Substitutions in a minibinder against a bacterial DUF86 domain-containing protein

The binder covers a mostly helical face of a bacterial DUF86 domain-containing protein. At one end of this surface, nonpolar side chains gather where two helices meet a loop. At the other, arginines, glutamates and histidines form a polar patch.

Target sequence: MELEARKLLEDIRLAADRITSFIAGESLDTFRANELLRSAVERQFEIIGEALHRLERFSPAIAARISDYRRIIAFRNILIHGYDIIDVEVVWDAASIKLSVLKRQVEELAQSS

The starting design is an 87-residue minibinder that meets this face with its first two helices and the loop between them.

Starting sequence: GETLFEMLFREALRFLREYLEVKEGWGIKLTLEEAYEIALGAFEEDVKRDGFSEEESEDFVRWFKRTIERLRGMSLREAVEEIERMR

Computed backbone of the complex, before any changes:
Amino acid sequence: MELEARKLLEDIRLAADRITSFIAGESLDTFRANELLRSAVERQFEIIGEALHRLERFSPAIAARISDYRRIIAFRNILIHGYDIIDVEVVWDAASIKLSVLKRQVEELAQSS
Amino acid sequence: GETLFEMLFREALRFLREYLEVKEGWGIKLTLEEAYEIALGAFEEDVKRDGFSEEESEDFVRWFKRTIERLRGMSLREAVEEIERMR
């Protein structure tokens, strides 16, 4: 695996770990009430989406092994280029539920290289 | 092969399908105008990132806007299907 792809996968892994750490012990209710926490989580999703976008352009075969990568990139584009479109509940669901699949797939790719 | 511009252009338009899937699968409500605005923003980001000249970037953005205008009379689903045919 090319060094650049390995770096992008590490960036994704670290950002995903930060989200996990940020929301540890939280609920949807506490997440909804905490604007600072929400901003921090959203920023990490922006980093993940950007890294996935670069990974797809650099190594599309590797990106294709991350099953939801296009939806994550689309989610990032909506966060950055949309204005007040995404409900808090959608961000919470992404962080608390959907993220685990991304983390597993990125770890598997890093081990197989 | 495909030029860098053709890849960036196709990629930007291809994301309209992902916006359709995000709308239907994730409960995010997007109007068609919002989807086009997001796609334009992402394309401008890509063009800027890849080091094209100011003049080239303006030409690419103008070409992208003309394409969106052609699609504007279509539903989001129809626009996605048309873009997939452009390949």
């Amino acid at each position: 695996m090319e060094l650049e792809a390995r770096k992008l996968l590490e960036d994704i892994r670290l950002a995903a770990d930060r989200i996990t750490s940020f929301i540890a012990g939280e609920s949807l209710d506490t997440f909804r009430a905490n604007e600072l926490l929400r901003s921090a989580v959203e920023r990490q999703f922006e980093i993940i989406g950007e890294a996935l976008h670069r990974l797809e352009r650099f190594s599309p075969a590797i990106a294709a092994r991350i099953s939801d990568y296009r939806r994550i990139i689309a989610f990032r584009n909506i966060l950055i280029h949309g204005y007040d479109i995404i409900d808090v509940e959608v961000v919470w669901d992404a962080a608390s539920i959907k993220l685990s699949v991304l983390k597993r797939q990125v770890e598997e790719l890093a081990q197989s290289s | 092969g495909e030029t860098l511009f053709e890849m960036l252009f196709r990629e930007a338009l291809r994301f309209l399908r992902e916006y359709l899937e995000v709308k239907e699968g994730w409960g995010i409500k997007l109007t068609l105008e919002e989807a086009y605005e997001i796609a334009l923003g992402a394309f401008e980001e890509d063009v800027k990132r890849d080091g094209f000249s100011e003049e080239e970037s303006e030409d690419f953005v103008r070409w992208f806007k003309r394409t969106i205008e052609r699609l504007r009379g279509m539903s989001l689903r129809e626009a996605v299907e048309e873009i997939e045919r452009m390949r």

All structures, and all judgments of whether binding rises, falls or holds, come from computation rather than measurement. Each design is compared with the parent, the best design up to that point, and substitutions always refer to the binder.

The first design makes E45Q in helix 2, where the glutamate forms a salt bridge with target R76, hydrogen-bonds to target H81 and sits near the like charge of target E50. The predicted effect is negative. Glutamine keeps the hydrogen bond but gives up the salt bridge, which seems to be worth more than any relief from repulsion.

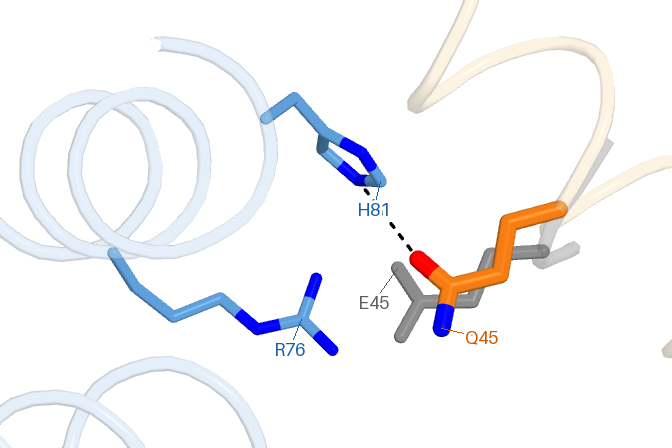
E45Q beside target R76 and H81, with the old side chain in gray, the new one in orange and target residues in blue. Each close-up shows one of several predicted models, with close polar atoms joined by dashes; the text goes by what most predictions agree on, which may be fewer bonds.

E18Q comes together with F43L. In helix 1, E18 lies against target R70 and pairs with its charge, while F43 in helix 2 has no lasting target contact. The result is a large predicted gain, and this design becomes the parent. Q18 stays against target R70, reaches target I73 and hydrogen-bonds to target E56. A neutral amide may suit a spot between opposite charges better than an acid does, although its contribution cannot be separated from that of F43L.

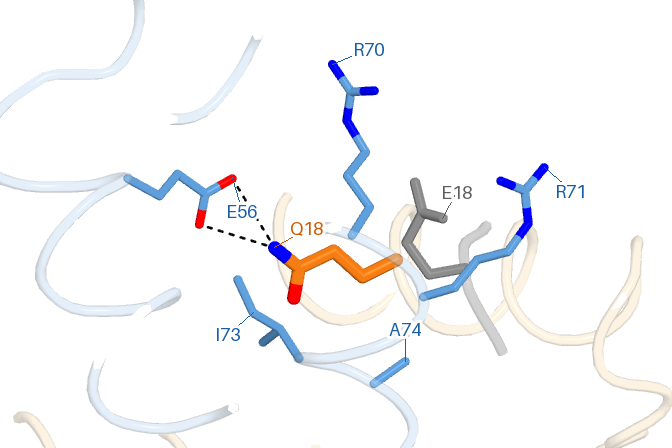
E18Q among target E56, R70 and I73.

I38L alters a helix 2 residue nestled against target N77, I78, H81 and G82. This design is expected to be a much weaker binder. Leucine retains only target I78 and H81. Since the two side chains are similarly nonpolar, the fit probably depends on where isoleucine branches.

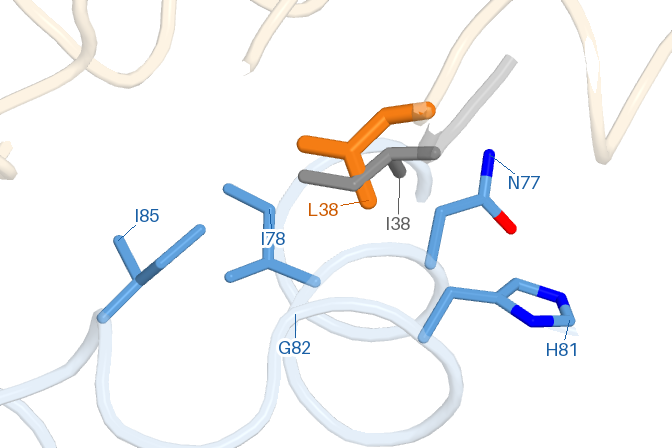
I38L with target N77, I78, H81 and G82.

V22W and W26Q both fall in helix 1. V22 touches target R71 and A74, and W26 lies among target R71, I72, F75, A94 and K98 while hydrogen-bonding to target D68. The predicted loss is large, and the binder can no longer be placed reliably on the target. Removing the broad ring at 26, crowding position 22, or both could be responsible.

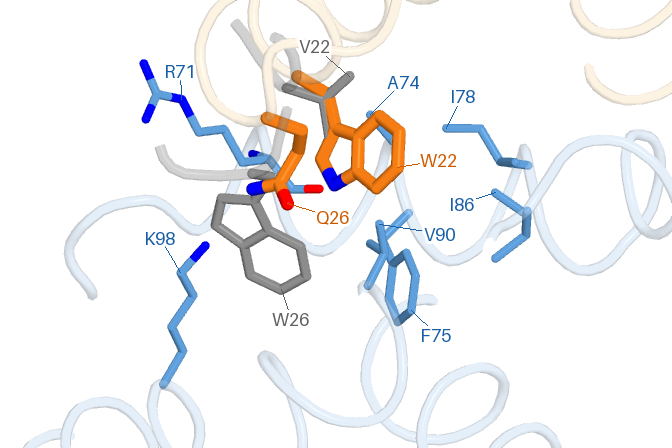
V22W and W26Q near target R71, A74, F75 and K98.

E11S shortens a helix 1 glutamate that only grazes target H53. It is expected to enhance affinity and is carried forward. Serine makes no consistent target contact, and binder R14 loses its packing against target E56, so the contacts do not explain the gain.

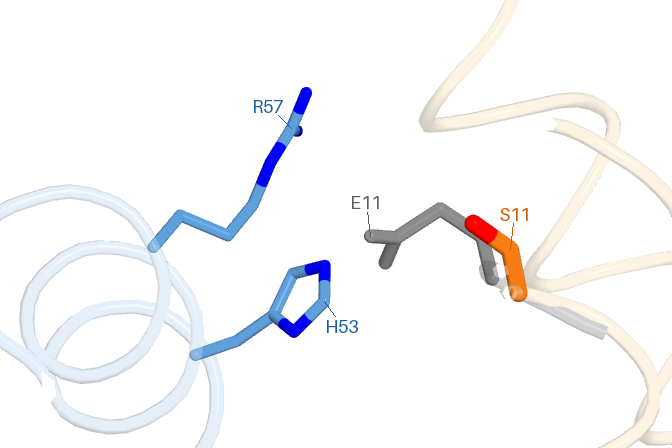
E11S with target H53 and R57.

The next design combines W26T and I38N, replacing the ring beside target F75 and the isoleucine beside target I78 and H81. The predicted effect is strongly negative. No dependable bound arrangement emerges, plausibly because two nonpolar contacts become polar at once, though the share of each is unknown.

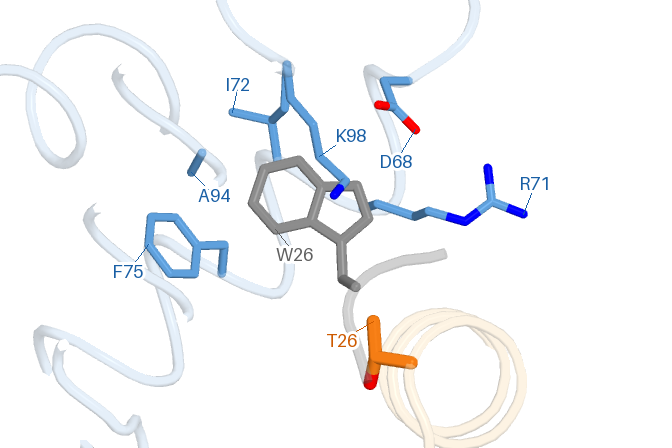
W26T laid onto the parent's pose, with target R71, F75, A94 and K98.

I28V and L30K change the binder's loop, where I28 rests on target F75, I78, I86 and V90, and L30 on target I78 and I85. The pair is expected to reduce affinity sharply, leaving the binder's placement uncertain. Valine may fall short of the nonpolar patch, and lysine may bring a charge where it is poorly accommodated.

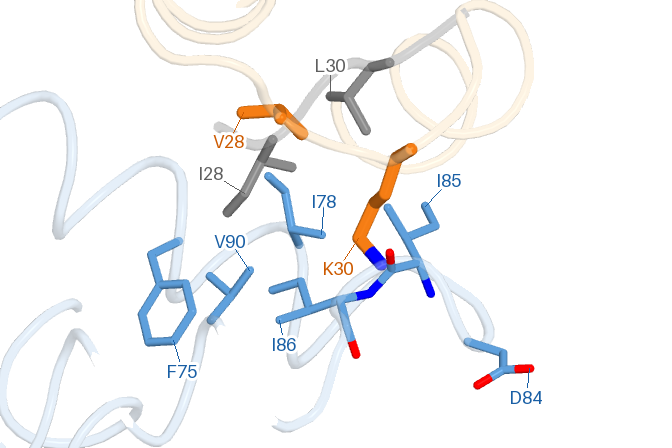
I28V and L30K laid onto the parent's pose, with target F75, I78, I85 and I86.

E34W replaces a helix 2 glutamate that leans on target I85. It gives a predicted loss. The tryptophan keeps that contact and adds target G82 and Y83, while helix 1 loses backbone hydrogen bonds to target R71 and K98. The rigid ring may shift how the binder sits, but the contacts leave the cause unsettled.

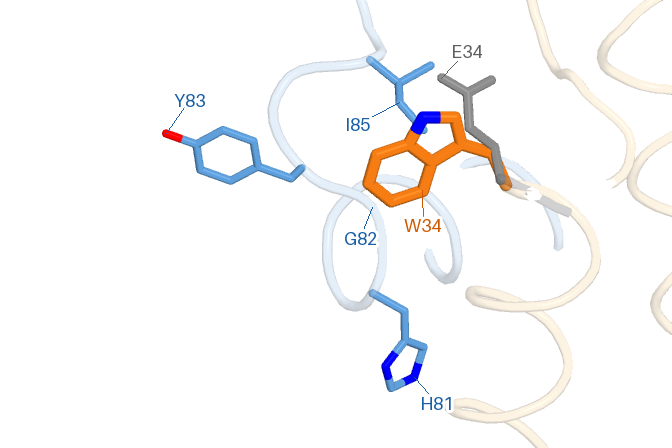
E34W beside target G82, Y83 and I85.

W26Q is now paired with D46Y. W26 occupies the site around target F75, and D46 in helix 2 hydrogen-bonds to target H53 and forms a salt bridge with target R57. A far weaker binder is expected. The modelled complex is too uncertain to read, and disturbing both ends of the interface together is a likely reason.

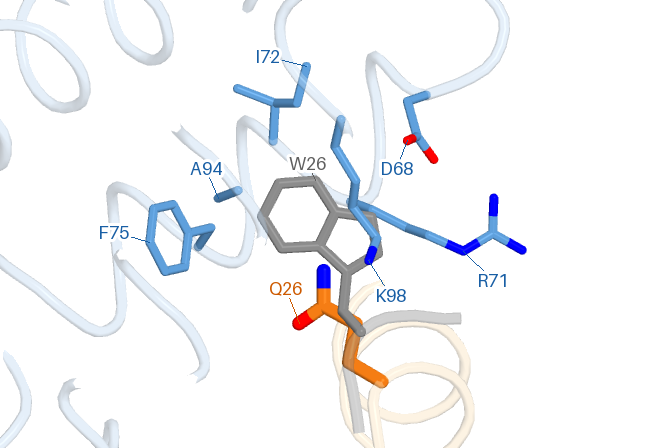
W26Q laid onto the parent's pose, with target D68, R71, F75 and K98.

D46E lengthens the same aspartate, which engages target H53 and R57, by one carbon. The predicted effect is negative. Glutamate still hydrogen-bonds to the histidine but loses the packing against it and the salt bridge to the arginine. This suggests that the charge has to be held at the shorter reach.

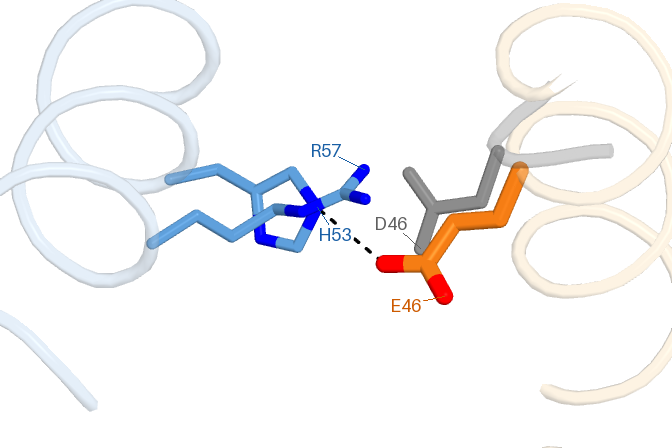
D46E with target H53 and R57.

L30I moves the branch point of the loop leucine that touches target I78 and I85. This is expected to reduce affinity. Isoleucine reaches only target I78, so leucine's shape probably serves better for covering target I85.

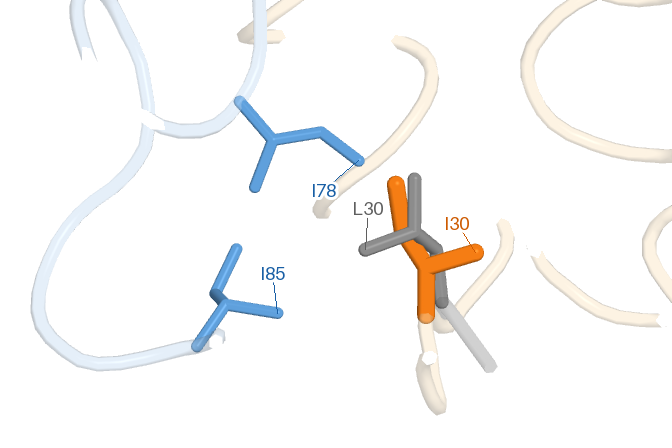
L30I beside target I78 and I85.

E24D and A42L are made together. E24 in helix 1 holds target R71 through a salt bridge and a backbone hydrogen bond, and A42 in helix 2 just brushes target N77 and H81. A large predicted loss follows. D24 lets go of the target, and L42 presses against both of the alanine's neighbors. Binder F15 also moves from target H53 toward target A74, N77 and I78, and binder Q18 loses its packing. Either the missing salt bridge or a rearrangement around the larger leucine could account for the result.

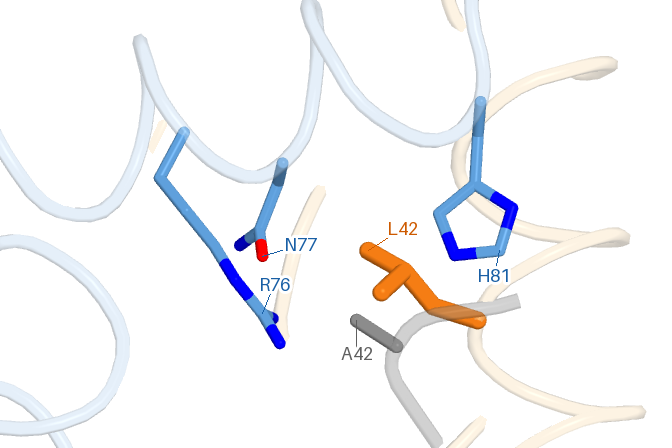
A42L with target R76, N77 and H81.

Y19L replaces a helix 1 tyrosine that contacts target A74 and hydrogen-bonds to target N77. The design is expected to be a stronger binder and becomes the parent. Leucine sits on target A74 and I78, where a compact nonpolar side chain apparently fits well enough to outweigh the lost hydrogen bond. The backbone hydrogen bonds to target R71 and K98 also disappear, so they seem dispensable.

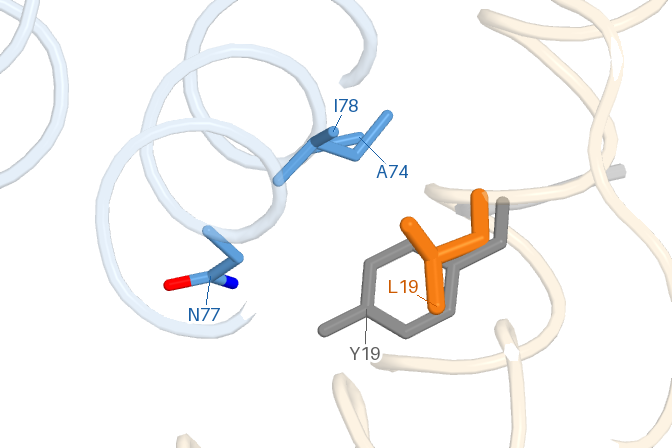
Y19L with target A74, N77 and I78.

W26F puts a smaller aromatic ring where tryptophan spans target R71, I72, F75, A94 and K98. The predicted loss is large. Phenylalanine keeps target F75 and K98 and picks up target V90, but misses the rest. With position 26 changed alone, the likely lesson is that the site needs the full breadth of the indole.

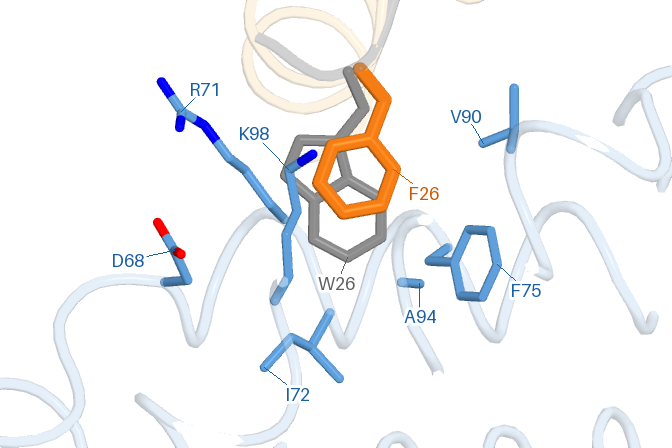
W26F among target R71, I72, F75, V90, A94 and K98.

E21A and R49Q remove two charges. E21 in helix 1 pairs with target R70, and R49 in helix 2 pairs with target E50 while lying near target R54, R57 and R76. Predicted binding is about unchanged, and the parent stays. A21 barely reaches target R71, and Q49 only skims target R57. The salt bridges may contribute little, or reduced repulsion may offset their loss.

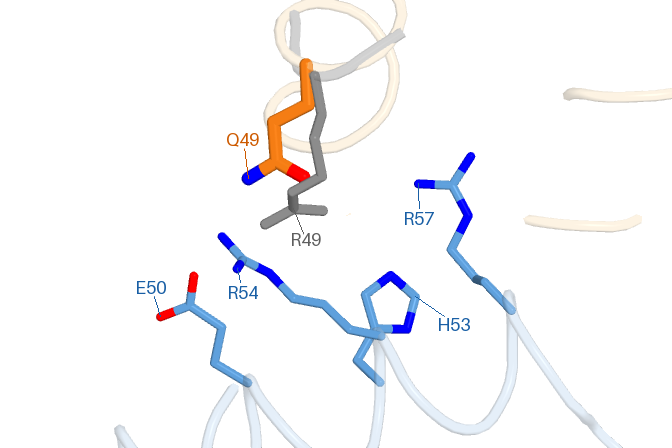
R49Q with target E50, H53, R54 and R57.

R14K and E34R alter a helix 1 salt bridge to target E56 and the helix 2 contact with target I85. The predicted effect is neutral, and neither is kept. K14 preserves its salt bridge, R34 adds one to target D84 while staying on target I85, and binder Q18 loses its hydrogen bond to target E56. These changes may cancel, or each may be minor.

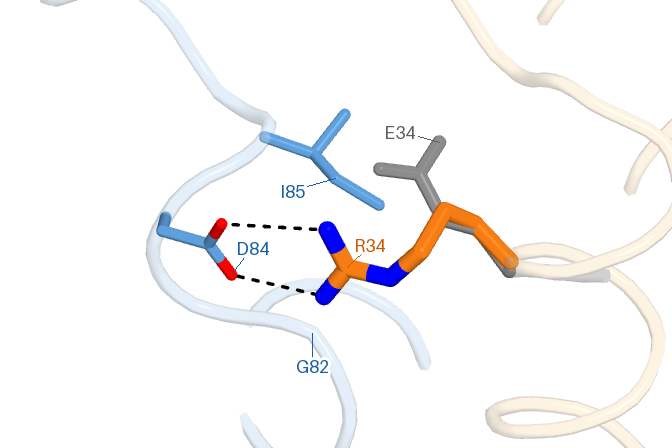
E34R beside target G82, D84 and I85.

F15S removes a helix 1 ring that rests on target H53. Affinity is expected to stay about level, so the parent is retained. Serine makes only a glancing contact with target N77, which suggests that the ring adds little to the interface.

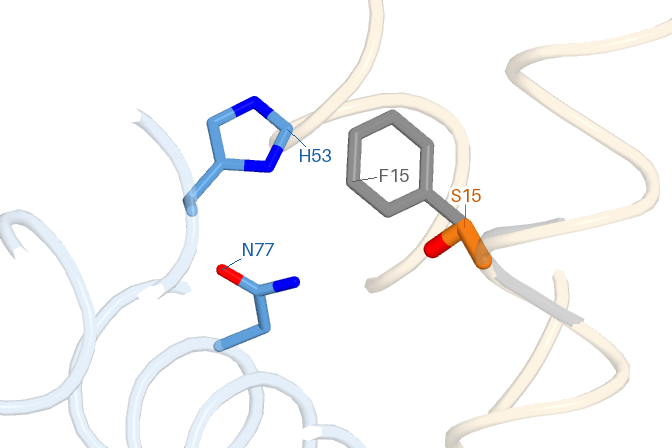
F15S with target H53 and N77.

R49D reverses the charge of the arginine that pairs with target E50 amid the target's own arginines. There is no clear predicted gain or loss, and the substitution is set aside. Aspartate has no persistent target contact. As in the design containing R49Q, the attraction and repulsion felt by R49 may roughly balance.

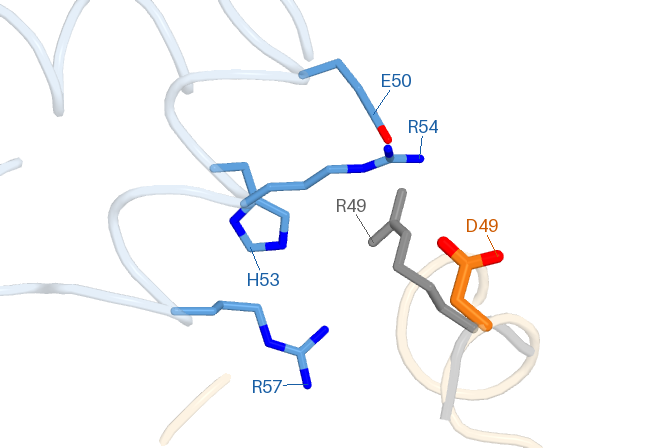
R49D with target E50, H53, R54 and R57.

The best design overall carries E11S, E18Q, Y19L and F43L, and it is expected to be a much stronger binder than the start.

Final sequence: GETLFEMLFRSALRFLRQLLEVKEGWGIKLTLEEAYEIALGALEEDVKRDGFSEEESEDFVRWFKRTIERLRGMSLREAVEEIERMR

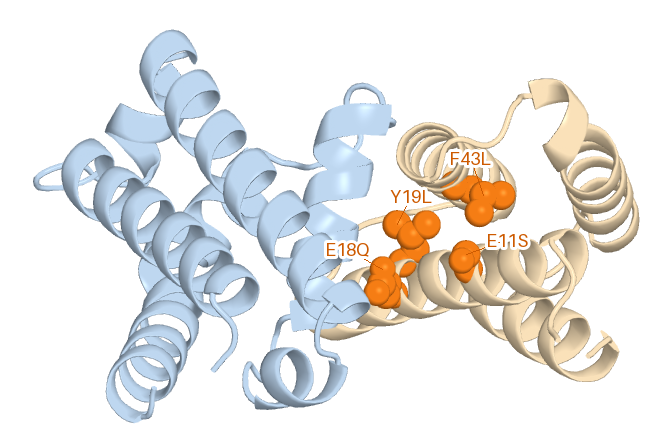
The final complex, with the target in pale blue, the binder in pale orange and the side chains that differ from the start as orange spheres.

Against this target, the predictions favor closely fitted nonpolar side chains on the surface around target F75, I78 and I85. The clearest preferences are tryptophan at binder position 26 and isoleucine at 38, followed by leucine at 19 and 30. Isoleucine at 28 probably belongs with them, though it is changed only as part of a pair. On the polar side, they favor glutamate at 45 for target R76 and aspartate at 46 for target H53 and R57. Glutamine at 18 is favored jointly with leucine at 43, and serine at 11 for reasons the contacts do not show.

Binder positions 15 and 49 tolerate the substitutions tried, as do 14 and 21 within their pairs, and 34 accepts arginine alongside R14K. The predictions argue against shrinking W26, neutralizing E45, placing tryptophan at 34 and combining E24D with A42L. They also warn against assuming that similar residues are interchangeable here, since swapping leucine and isoleucine at 30 or 38, or lengthening the acid at 46, is enough to give a predicted loss.